# Nanobody variants against a Corynebacterium ArsR regulator

The target was an ArsR DNA-binding transcription regulator from Corynebacterium.

Target sequence: MTSRDAHAQDDQVHGHGSAQDAPAQLCALSDDWSETFRLLGDPTRLRLLTLLHYEGPGTLSMSELADRAGVKTATASAALRLLTTAGIVTATRDGRMMRYALTDERVHRLLHHLGGTHAH

Starting nanobody, numbered sequentially along the chain: QVQLQESGGGLVQPGGSLRLSCAASGFTSNIDLQSWVRQAPGEGREWVSSIWAREGSTYYADSVKGRFTIARDNVKNTLYLLMDSLKSDDTAVYYCARYSKTASGQYEAYWGQGTQVTVSS

Folding the sequences together gives this model.
């Protein structure tokens, strides 16, 4: 009976033989997630992203987004600028109005996972 | 210059089928998302279907699920919408859209001119 094997598993290195610098890669991933969560952690920005996710890309204008989110147009505009600069949302011209789409695939998958199933 | 052109619309009886095409020219690369959106007279735009570039995942509005199929042909640089079991409620102008990153790293969206689909007996 090898009663000492419980401590021997602490010596096993899963992924041994890899030359990759895993600690640096993990820190870079953590930094990227931190920035993403900072952007999503605002109530207004998250509500706008949820509306874009639910309604599908290319359907909502600035005024429609502001109205459905229950905020002033200036507030929605500022939030959408931050999201557009971050590459999470894309604005496109449709004649005289701008329409918006959630175009970051990682954020789309996160919101989809949080909401379970949906059509968008 | 980047251009999208839809084709394949027309008049069809209820229960019929159509295949819409969206040919693209002038694109460089880095297409992240492609979509079909429709607009019926007097109504707002309604999202129909999307296909995401990296995983090829497809999504459909509940109103078309099981009847419509989105597909792409990367060789021809063409997006398709196969529409089966068409109903009068499907009558609309259908637009294709592409969302991509430019060489500067900014995201841009491009729209076609639309193609009319009319479902009537």
């Amino acid at each position: 009976m090898t009663s000492r094997d419980a401590h021997a598993q602490d010596d096993q290195v899963h992924g041994h033989g890899s030359a990759q610098d895993a600690p640096a890669q993990l820190c870079a991933l953590s930094d990227d997630w931190s920035e993403t969560f900072r952007l999503l952690g605002d109530p207004t920005r998250l509500r706008l992203l949820t509306l874009l996710h639910y309604e599908g890309p290319g359907t909502l204008s600035m005024s429609e987004l502001a109205d459905r989110a229950g905020v002033k147009t200036a507030t929605a505009s500022a939030a959408l600028r931050l999201l557009t600069t971050a590459g999470i949302v894309t604005a496109t011209r449709d004649g005289r109005m701008m329409r918006y789409a959630l175009t970051d695939e990682r954020v789309h998958r996160l919101l989809h996972h949080l909401g379970g199933t949906h059509a968008h | 210059q980047v251009q999208l052109q839809e084709s394949g619309g027309g008049l069809v009886q209820p229960g019929g089928s159509l295949r819409l095409s969206c040919a693209a020219s002038g694109f460089t690369s880095n297409i992240d998302l492609q979509s079909w959106v429709r607009q019926a007279p007097g109504e707002g735009r309604e999202w129909v279907s999307s296909i995401w570039a990296r995983e090829g995942s497809t999504y459909y509005a509940d109103s078309v699920k099981g009847r419509f199929t989105i597909a792409r042909d990367n060789v021809k640089n063409t997006l398709y919408l196969l529409m089966d079991s068409l109903k009068s409620d499907d009558t609309a102008v259908y637009y294709c859209a592409r969302y991509s990153k430019t060489a500067s790293g900014q995201y841009e969206a491009y729209w076609g001119q639309g193609t009319q689909v009319t479902v009537s007996s």

All structures and binding outcomes were computed predictions, and none was tested by experiment.

## 1. p.Ala109Leu

Binder Ala109, in CDR3, rested against target strand residue Thr92 and was replaced by leucine. Following this substitution, the complex was predicted to be less stable, and the starting design remained the incumbent, the best design so far. The variant could not be placed reliably on the target, perhaps because a space suited to a methyl group was too small for leucine.

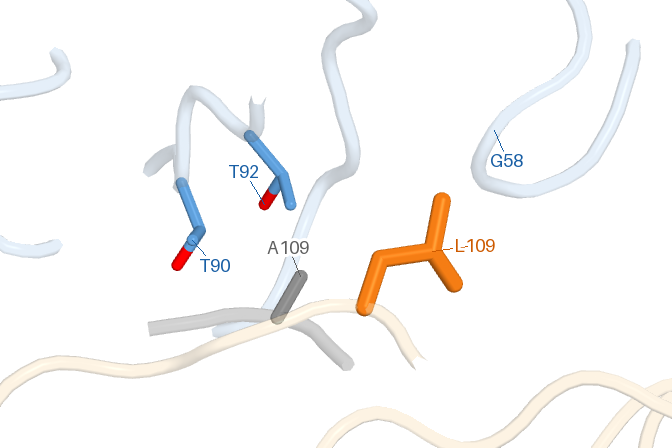
The p.Ala109Leu site, with the old side chain in gray, the new one in orange, and target Gly58, Thr90 and Thr92 in blue. Only one of the repeated predictions is pictured each time, with dashes for its possible hydrogen bonds; the description keeps to bonds found in a majority of the models.

## 2. p.Arg54Tyr

Tyrosine replaced binder Arg54, a CDR2 residue that only grazed target Glu105. The prediction counted against this substitution, and the incumbent stayed. No dependable binding arrangement emerged. So marginal an original contact explained little, although a rigid aromatic ring may have been awkward in this loop.

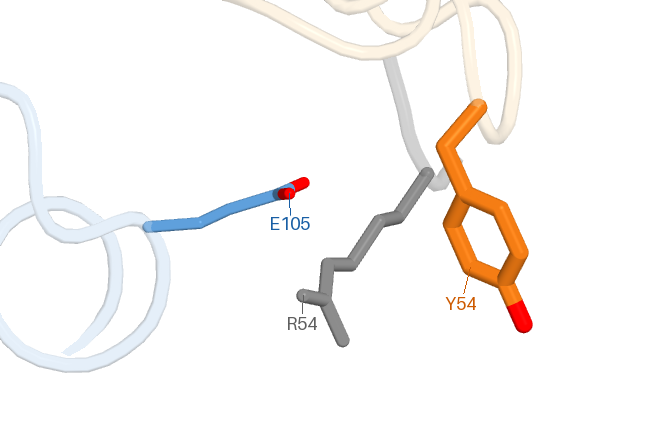
The p.Arg54Tyr variant laid onto the incumbent's pose, beside target Glu105.

## 3. p.Leu33Trp

Binder Leu33, in CDR1, lay against target loop residue Pro57 and was changed to tryptophan. The computed consequence for complex formation was a loss, so leucine was retained. The variant's position on the target was uncertain. Aromatic rings often stack well on proline, but the indole may have needed more room than this site offered.

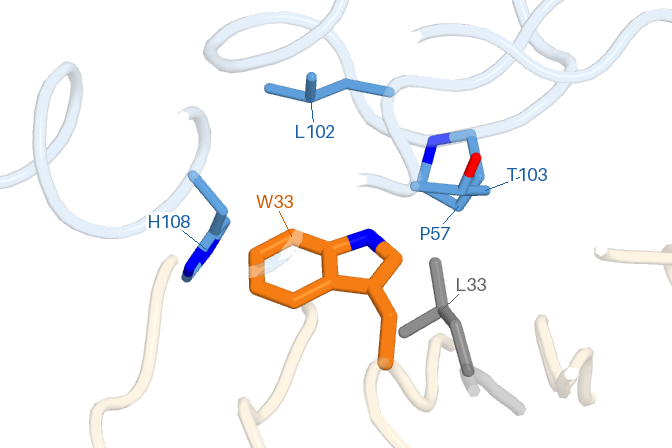
The p.Leu33Trp site with target Pro57, Leu102, Thr103 and His108.

## 4. p.Ser35Asn

Asparagine replaced binder Ser35, a CDR1 residue that just reached target Pro57. With p.Ser35Asn, the modelled binder appeared to hold the target about as tightly, and the substitution was not carried forward. The longer side chain did settle against Pro57. Any benefit may have been offset by the cost of drawing a polar amide away from water.

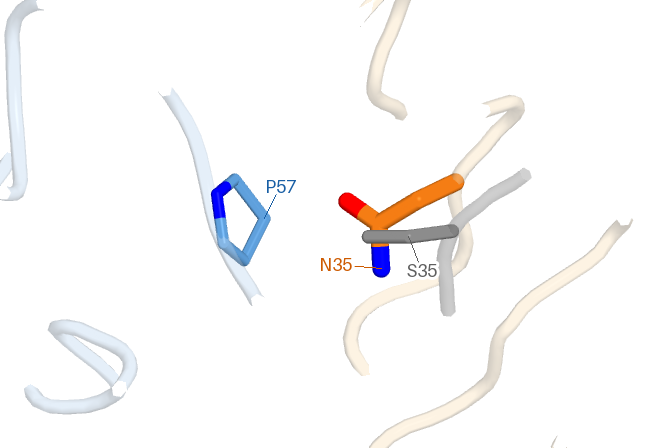
The p.Ser35Asn site with target Pro57.

## 5. p.Leu33Tyr

Binder Leu33, the CDR1 partner of target Pro57, was next exchanged for tyrosine. Following the exchange, the predicted complex was less stable, and the incumbent was unchanged. The new contacts could not be assigned with confidence. Together with the tryptophan result, this suggested that leucine's compact, branched shape fitted the site better than a large, flat ring.

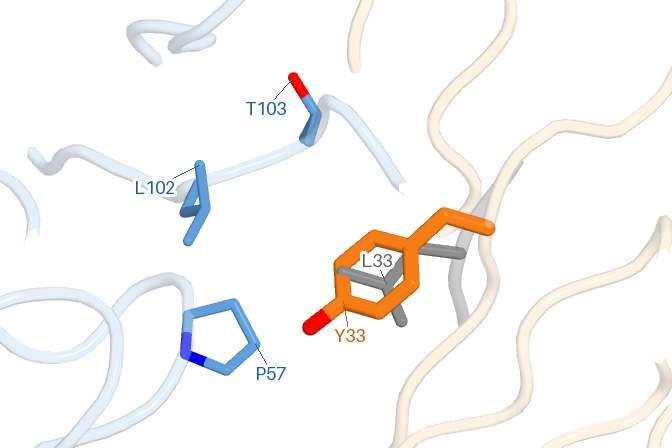
The p.Leu33Tyr site with target Pro57, Leu102 and Thr103.

## 6. p.Ala109Asn

Asparagine replaced binder Ala109, where CDR3 met target Thr92. The substitution was judged a setback for predicted binding, and alanine stayed. Modelling gave no convincing complex. Since nonpolar leucine and polar asparagine both fared worse, added bulk was a likelier cause than polarity.

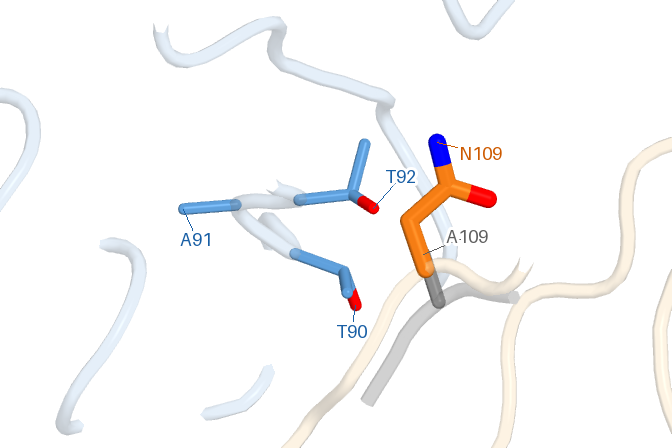
The p.Ala109Asn variant overlaid on the incumbent's pose, with target Thr90, Ala91 and Thr92.

## 7. p.Tyr99Ser

Binder Tyr99, in CDR3, contacted target Pro57, Thr90, Ala101 and Thr103, and was reduced to serine. The predicted effect on complex formation was unfavorable, so tyrosine was kept. No reliable binding geometry was found. Serine preserved a hydroxyl group, but was probably too short to span the target's loop and strand surfaces as the ring had done.

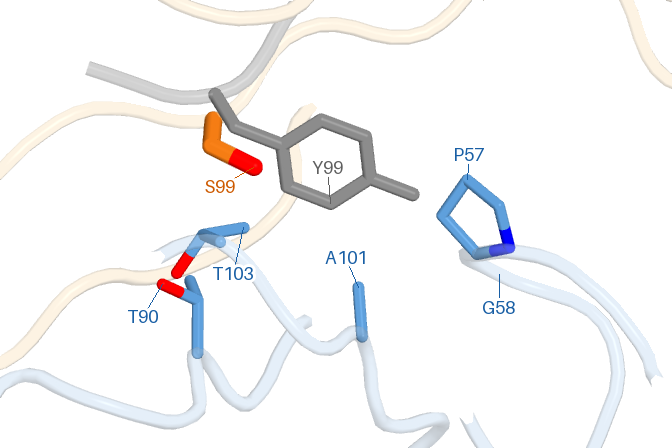
The p.Tyr99Ser variant laid onto the incumbent's pose, with target Pro57, Gly58, Thr90, Ala101 and Thr103.

## 8. p.Glu55Lys

Binder Glu55, in CDR2, lay against target Arg109 and formed a salt bridge with it, but also sat near the like charge of target Glu105. Lysine reversed its charge. With p.Glu55Lys, the binder was expected to bind less tightly, and the incumbent stood. The variant's placement was unresolved. Lysine might have attracted Glu105, but plausibly traded one repulsion for another by approaching Arg109.

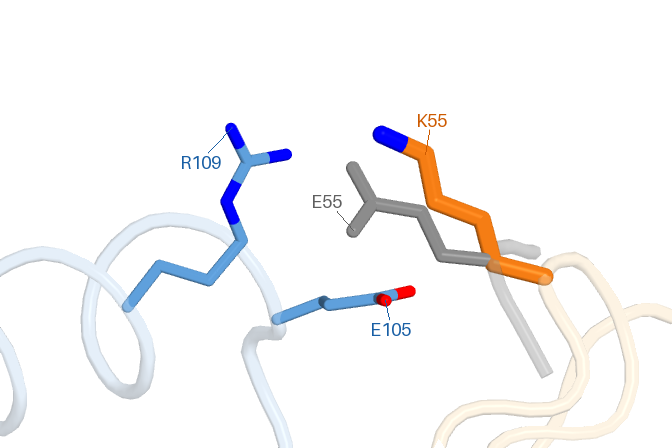
The p.Glu55Lys variant overlaid on the incumbent's pose, with target Glu105 and Arg109.

## 9. p.Asp32Val

Valine replaced binder Asp32, a CDR1 residue in glancing contact with target Thr103. Following p.Asp32Val, the complex was predicted to be far more stable, and this variant became the incumbent. Valine also only brushed Thr103, so the contacts did not explain the large gain. Removing a charge may have made the interface edge easier to bury, or valine may have steadied the loop.

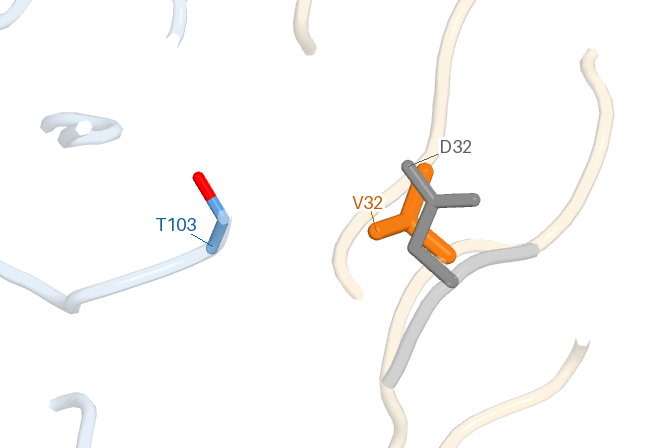
The p.Asp32Val site with target Thr103.

## 10. p.Glu55Ser

In the new incumbent, binder Glu55 still paired with target Arg109 while lying close to target Glu105. It was changed to serine. The prediction favored this substitution, which was carried forward with Val32.

Binder Ser55 gave up the salt bridge and formed a hydrogen bond to Glu105. A small, neutral donor probably suited a patch bearing both charges better than glutamate or lysine did. The binder's framework also gained contacts with target His120: Glu46 lay against it, and Asp62 and Ser63 made backbone-to-backbone hydrogen bonds with it. Part of the benefit may therefore have arisen away from the substitution.

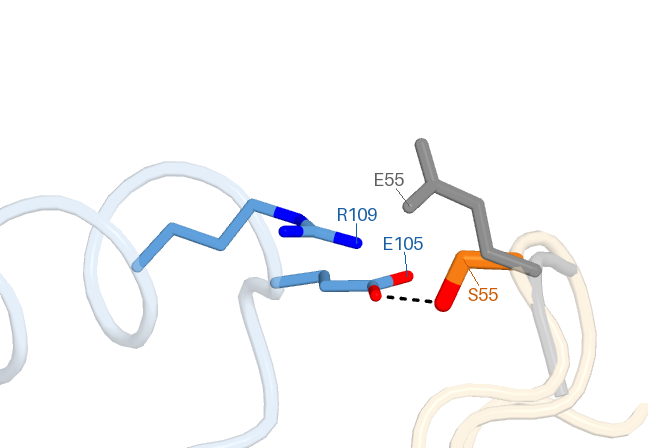
The p.Glu55Ser site with target Glu105 and Arg109.

## 11. p.Trp52Arg

Arginine replaced binder Trp52, a CDR2 residue that covered target Thr103, Asp104, Glu105 and His108. The computed consequence was a large loss for complex formation, and tryptophan was retained. The variant had no trustworthy bound arrangement. Although the acidic target residues offered possible partners, a flexible, charged side chain probably could not replace the indole's broad packing surface.

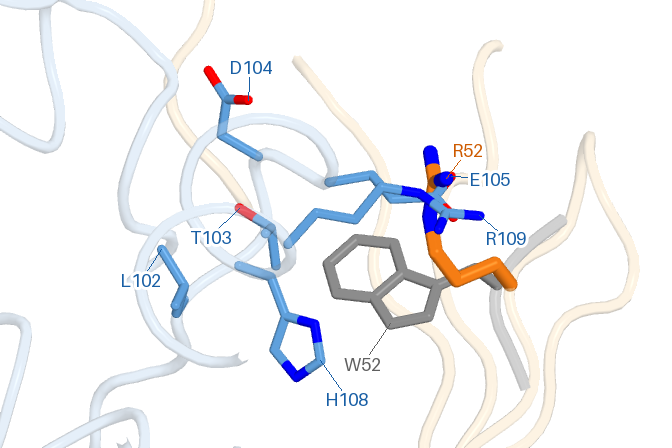
The p.Trp52Arg variant laid onto the incumbent's pose, with target Leu102, Thr103, Asp104, Glu105, His108 and Arg109.

## 12. p.Ser55Pro

Binder Ser55, which linked CDR2 to target Glu105 by a hydrogen bond, was changed to proline. With this substitution, the modelled binder appeared to bind less tightly, so serine stayed. Proline made no persistent target contact, and binder Ser63 lost its packing against target His120. The missing hydrogen bond donor was a likely cause, though proline may also have constrained the loop unfavorably.

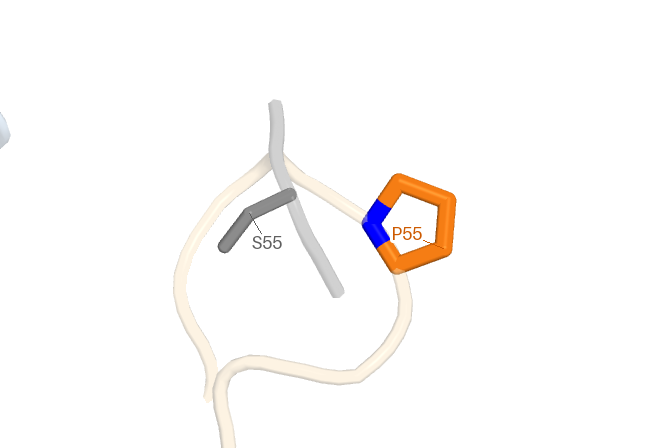
The p.Ser55Pro site with the old binder laid onto the new pose and no target residue near enough to draw.

## 13. p.Tyr107Val

Valine replaced binder Tyr107, a CDR3 residue that leaned on target Gly87 and Thr90. This counted as a win for predicted binding, and the variant, also carrying Val32 and Ser55, became the incumbent. Val107 kept the Thr90 contact and met target Thr103 instead of Gly87. Its short, branched side chain may have fitted more snugly against the threonines. Binder Ser63 again lost its packing against target His120, which suggested that this packing was dispensable.

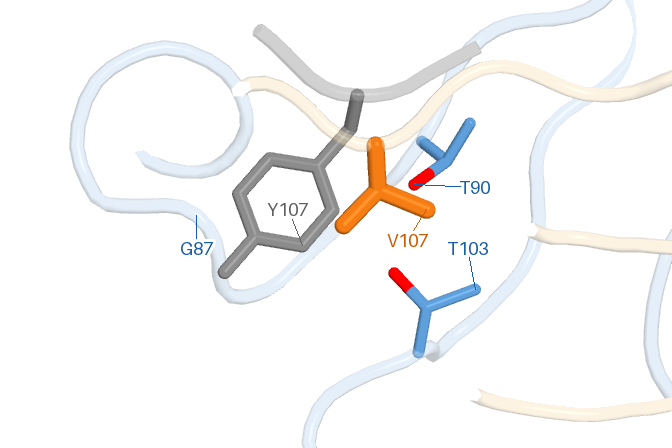
The p.Tyr107Val site with target Gly87, Thr90 and Thr103.

## 14. p.Arg54Ser

Binder Arg54, in CDR2, still scarcely reached target Glu105 and was replaced by serine. The predicted consequence for complex formation was negligible, and the incumbent kept arginine. Serine made similarly faint contact with Glu105. Arginine's charge thus seemed unnecessary, and the earlier loss with tyrosine more likely reflected the ring that was introduced.

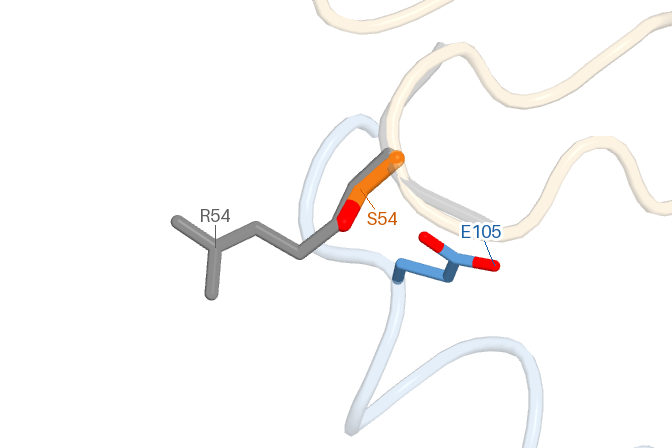
The p.Arg54Ser site with target Glu105.

## 15. p.Leu33Ser

Serine replaced binder Leu33, where CDR1 rested on target Pro57. With p.Leu33Ser, the binder was predicted to hold the target less tightly, and leucine remained. Serine had no lasting contact with the target. The position apparently called for a medium-sized nonpolar side chain, long enough to reach Pro57 but less bulky than tyrosine or tryptophan.

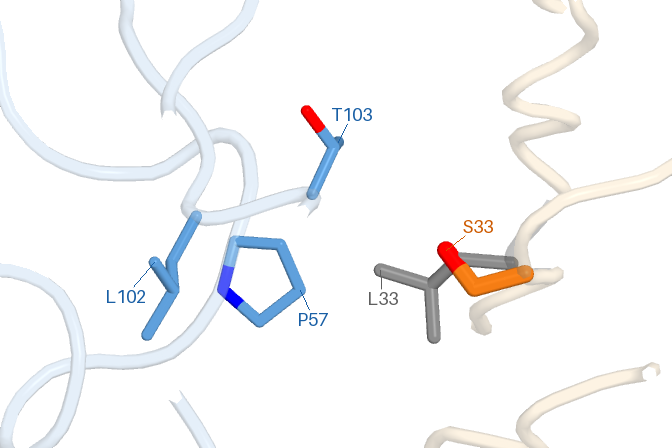
The p.Leu33Ser site with target Pro57, Leu102 and Thr103.

## The final design

The best design combined p.Asp32Val, p.Glu55Ser and p.Tyr107Val. Its predicted binding was far better than that of the starting nanobody, and its interface was modelled with confidence.

Final sequence: QVQLQESGGGLVQPGGSLRLSCAASGFTSNIVLQSWVRQAPGEGREWVSSIWARSGSTYYADSVKGRFTIARDNVKNTLYLLMDSLKSDDTAVYYCARYSKTASGQVEAYWGQGTQVTVSS

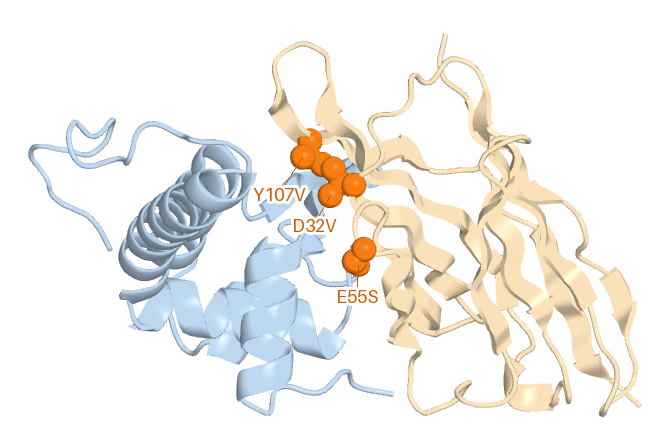
The whole final complex, with the target in pale blue, the binder in pale orange, and the side chains that differ from the start as orange spheres.

## What the target wanted from a binder

The predictions favored two broad aromatic anchors on the binder: Trp52 against target Thr103, Asp104, Glu105 and His108, and Tyr99 across target Pro57, Thr90, Ala101 and Thr103. Around them, modest nonpolar side chains did best. In the final model, binder Leu33 met target Pro57, Val32 packed against target Thr103, Val107 met target Thr90 and Thr103, and Ala109 lay on target Thr92. At binder position 55, a small, neutral hydrogen bond donor for target Glu105 was preferred.

Other binder residues contributed contacts but were never varied, so their importance was untested. Arg45 formed a salt bridge with target Asp94, Trp47 covered target Gly56, Pro57 and His118, and Tyr59 met target His108, His112 and His118. Trp111 lay against target Gly58 and hydrogen-bonded to target Thr92, while the backbones of Asp62 and Ser63 held that of target His120.

On the binder, the predictions argued against enlarging Ala109, putting large rings or serine at position 33, and replacing Trp52 with arginine or Tyr99 with serine. They also disfavored aspartate at 32, tyrosine at 54 or 107, and either charge or proline at 55. Asparagine at 35 and serine at 54 made little difference. Overall, they favored keeping the aromatic anchors and surrounding them with compact, uncharged side chains.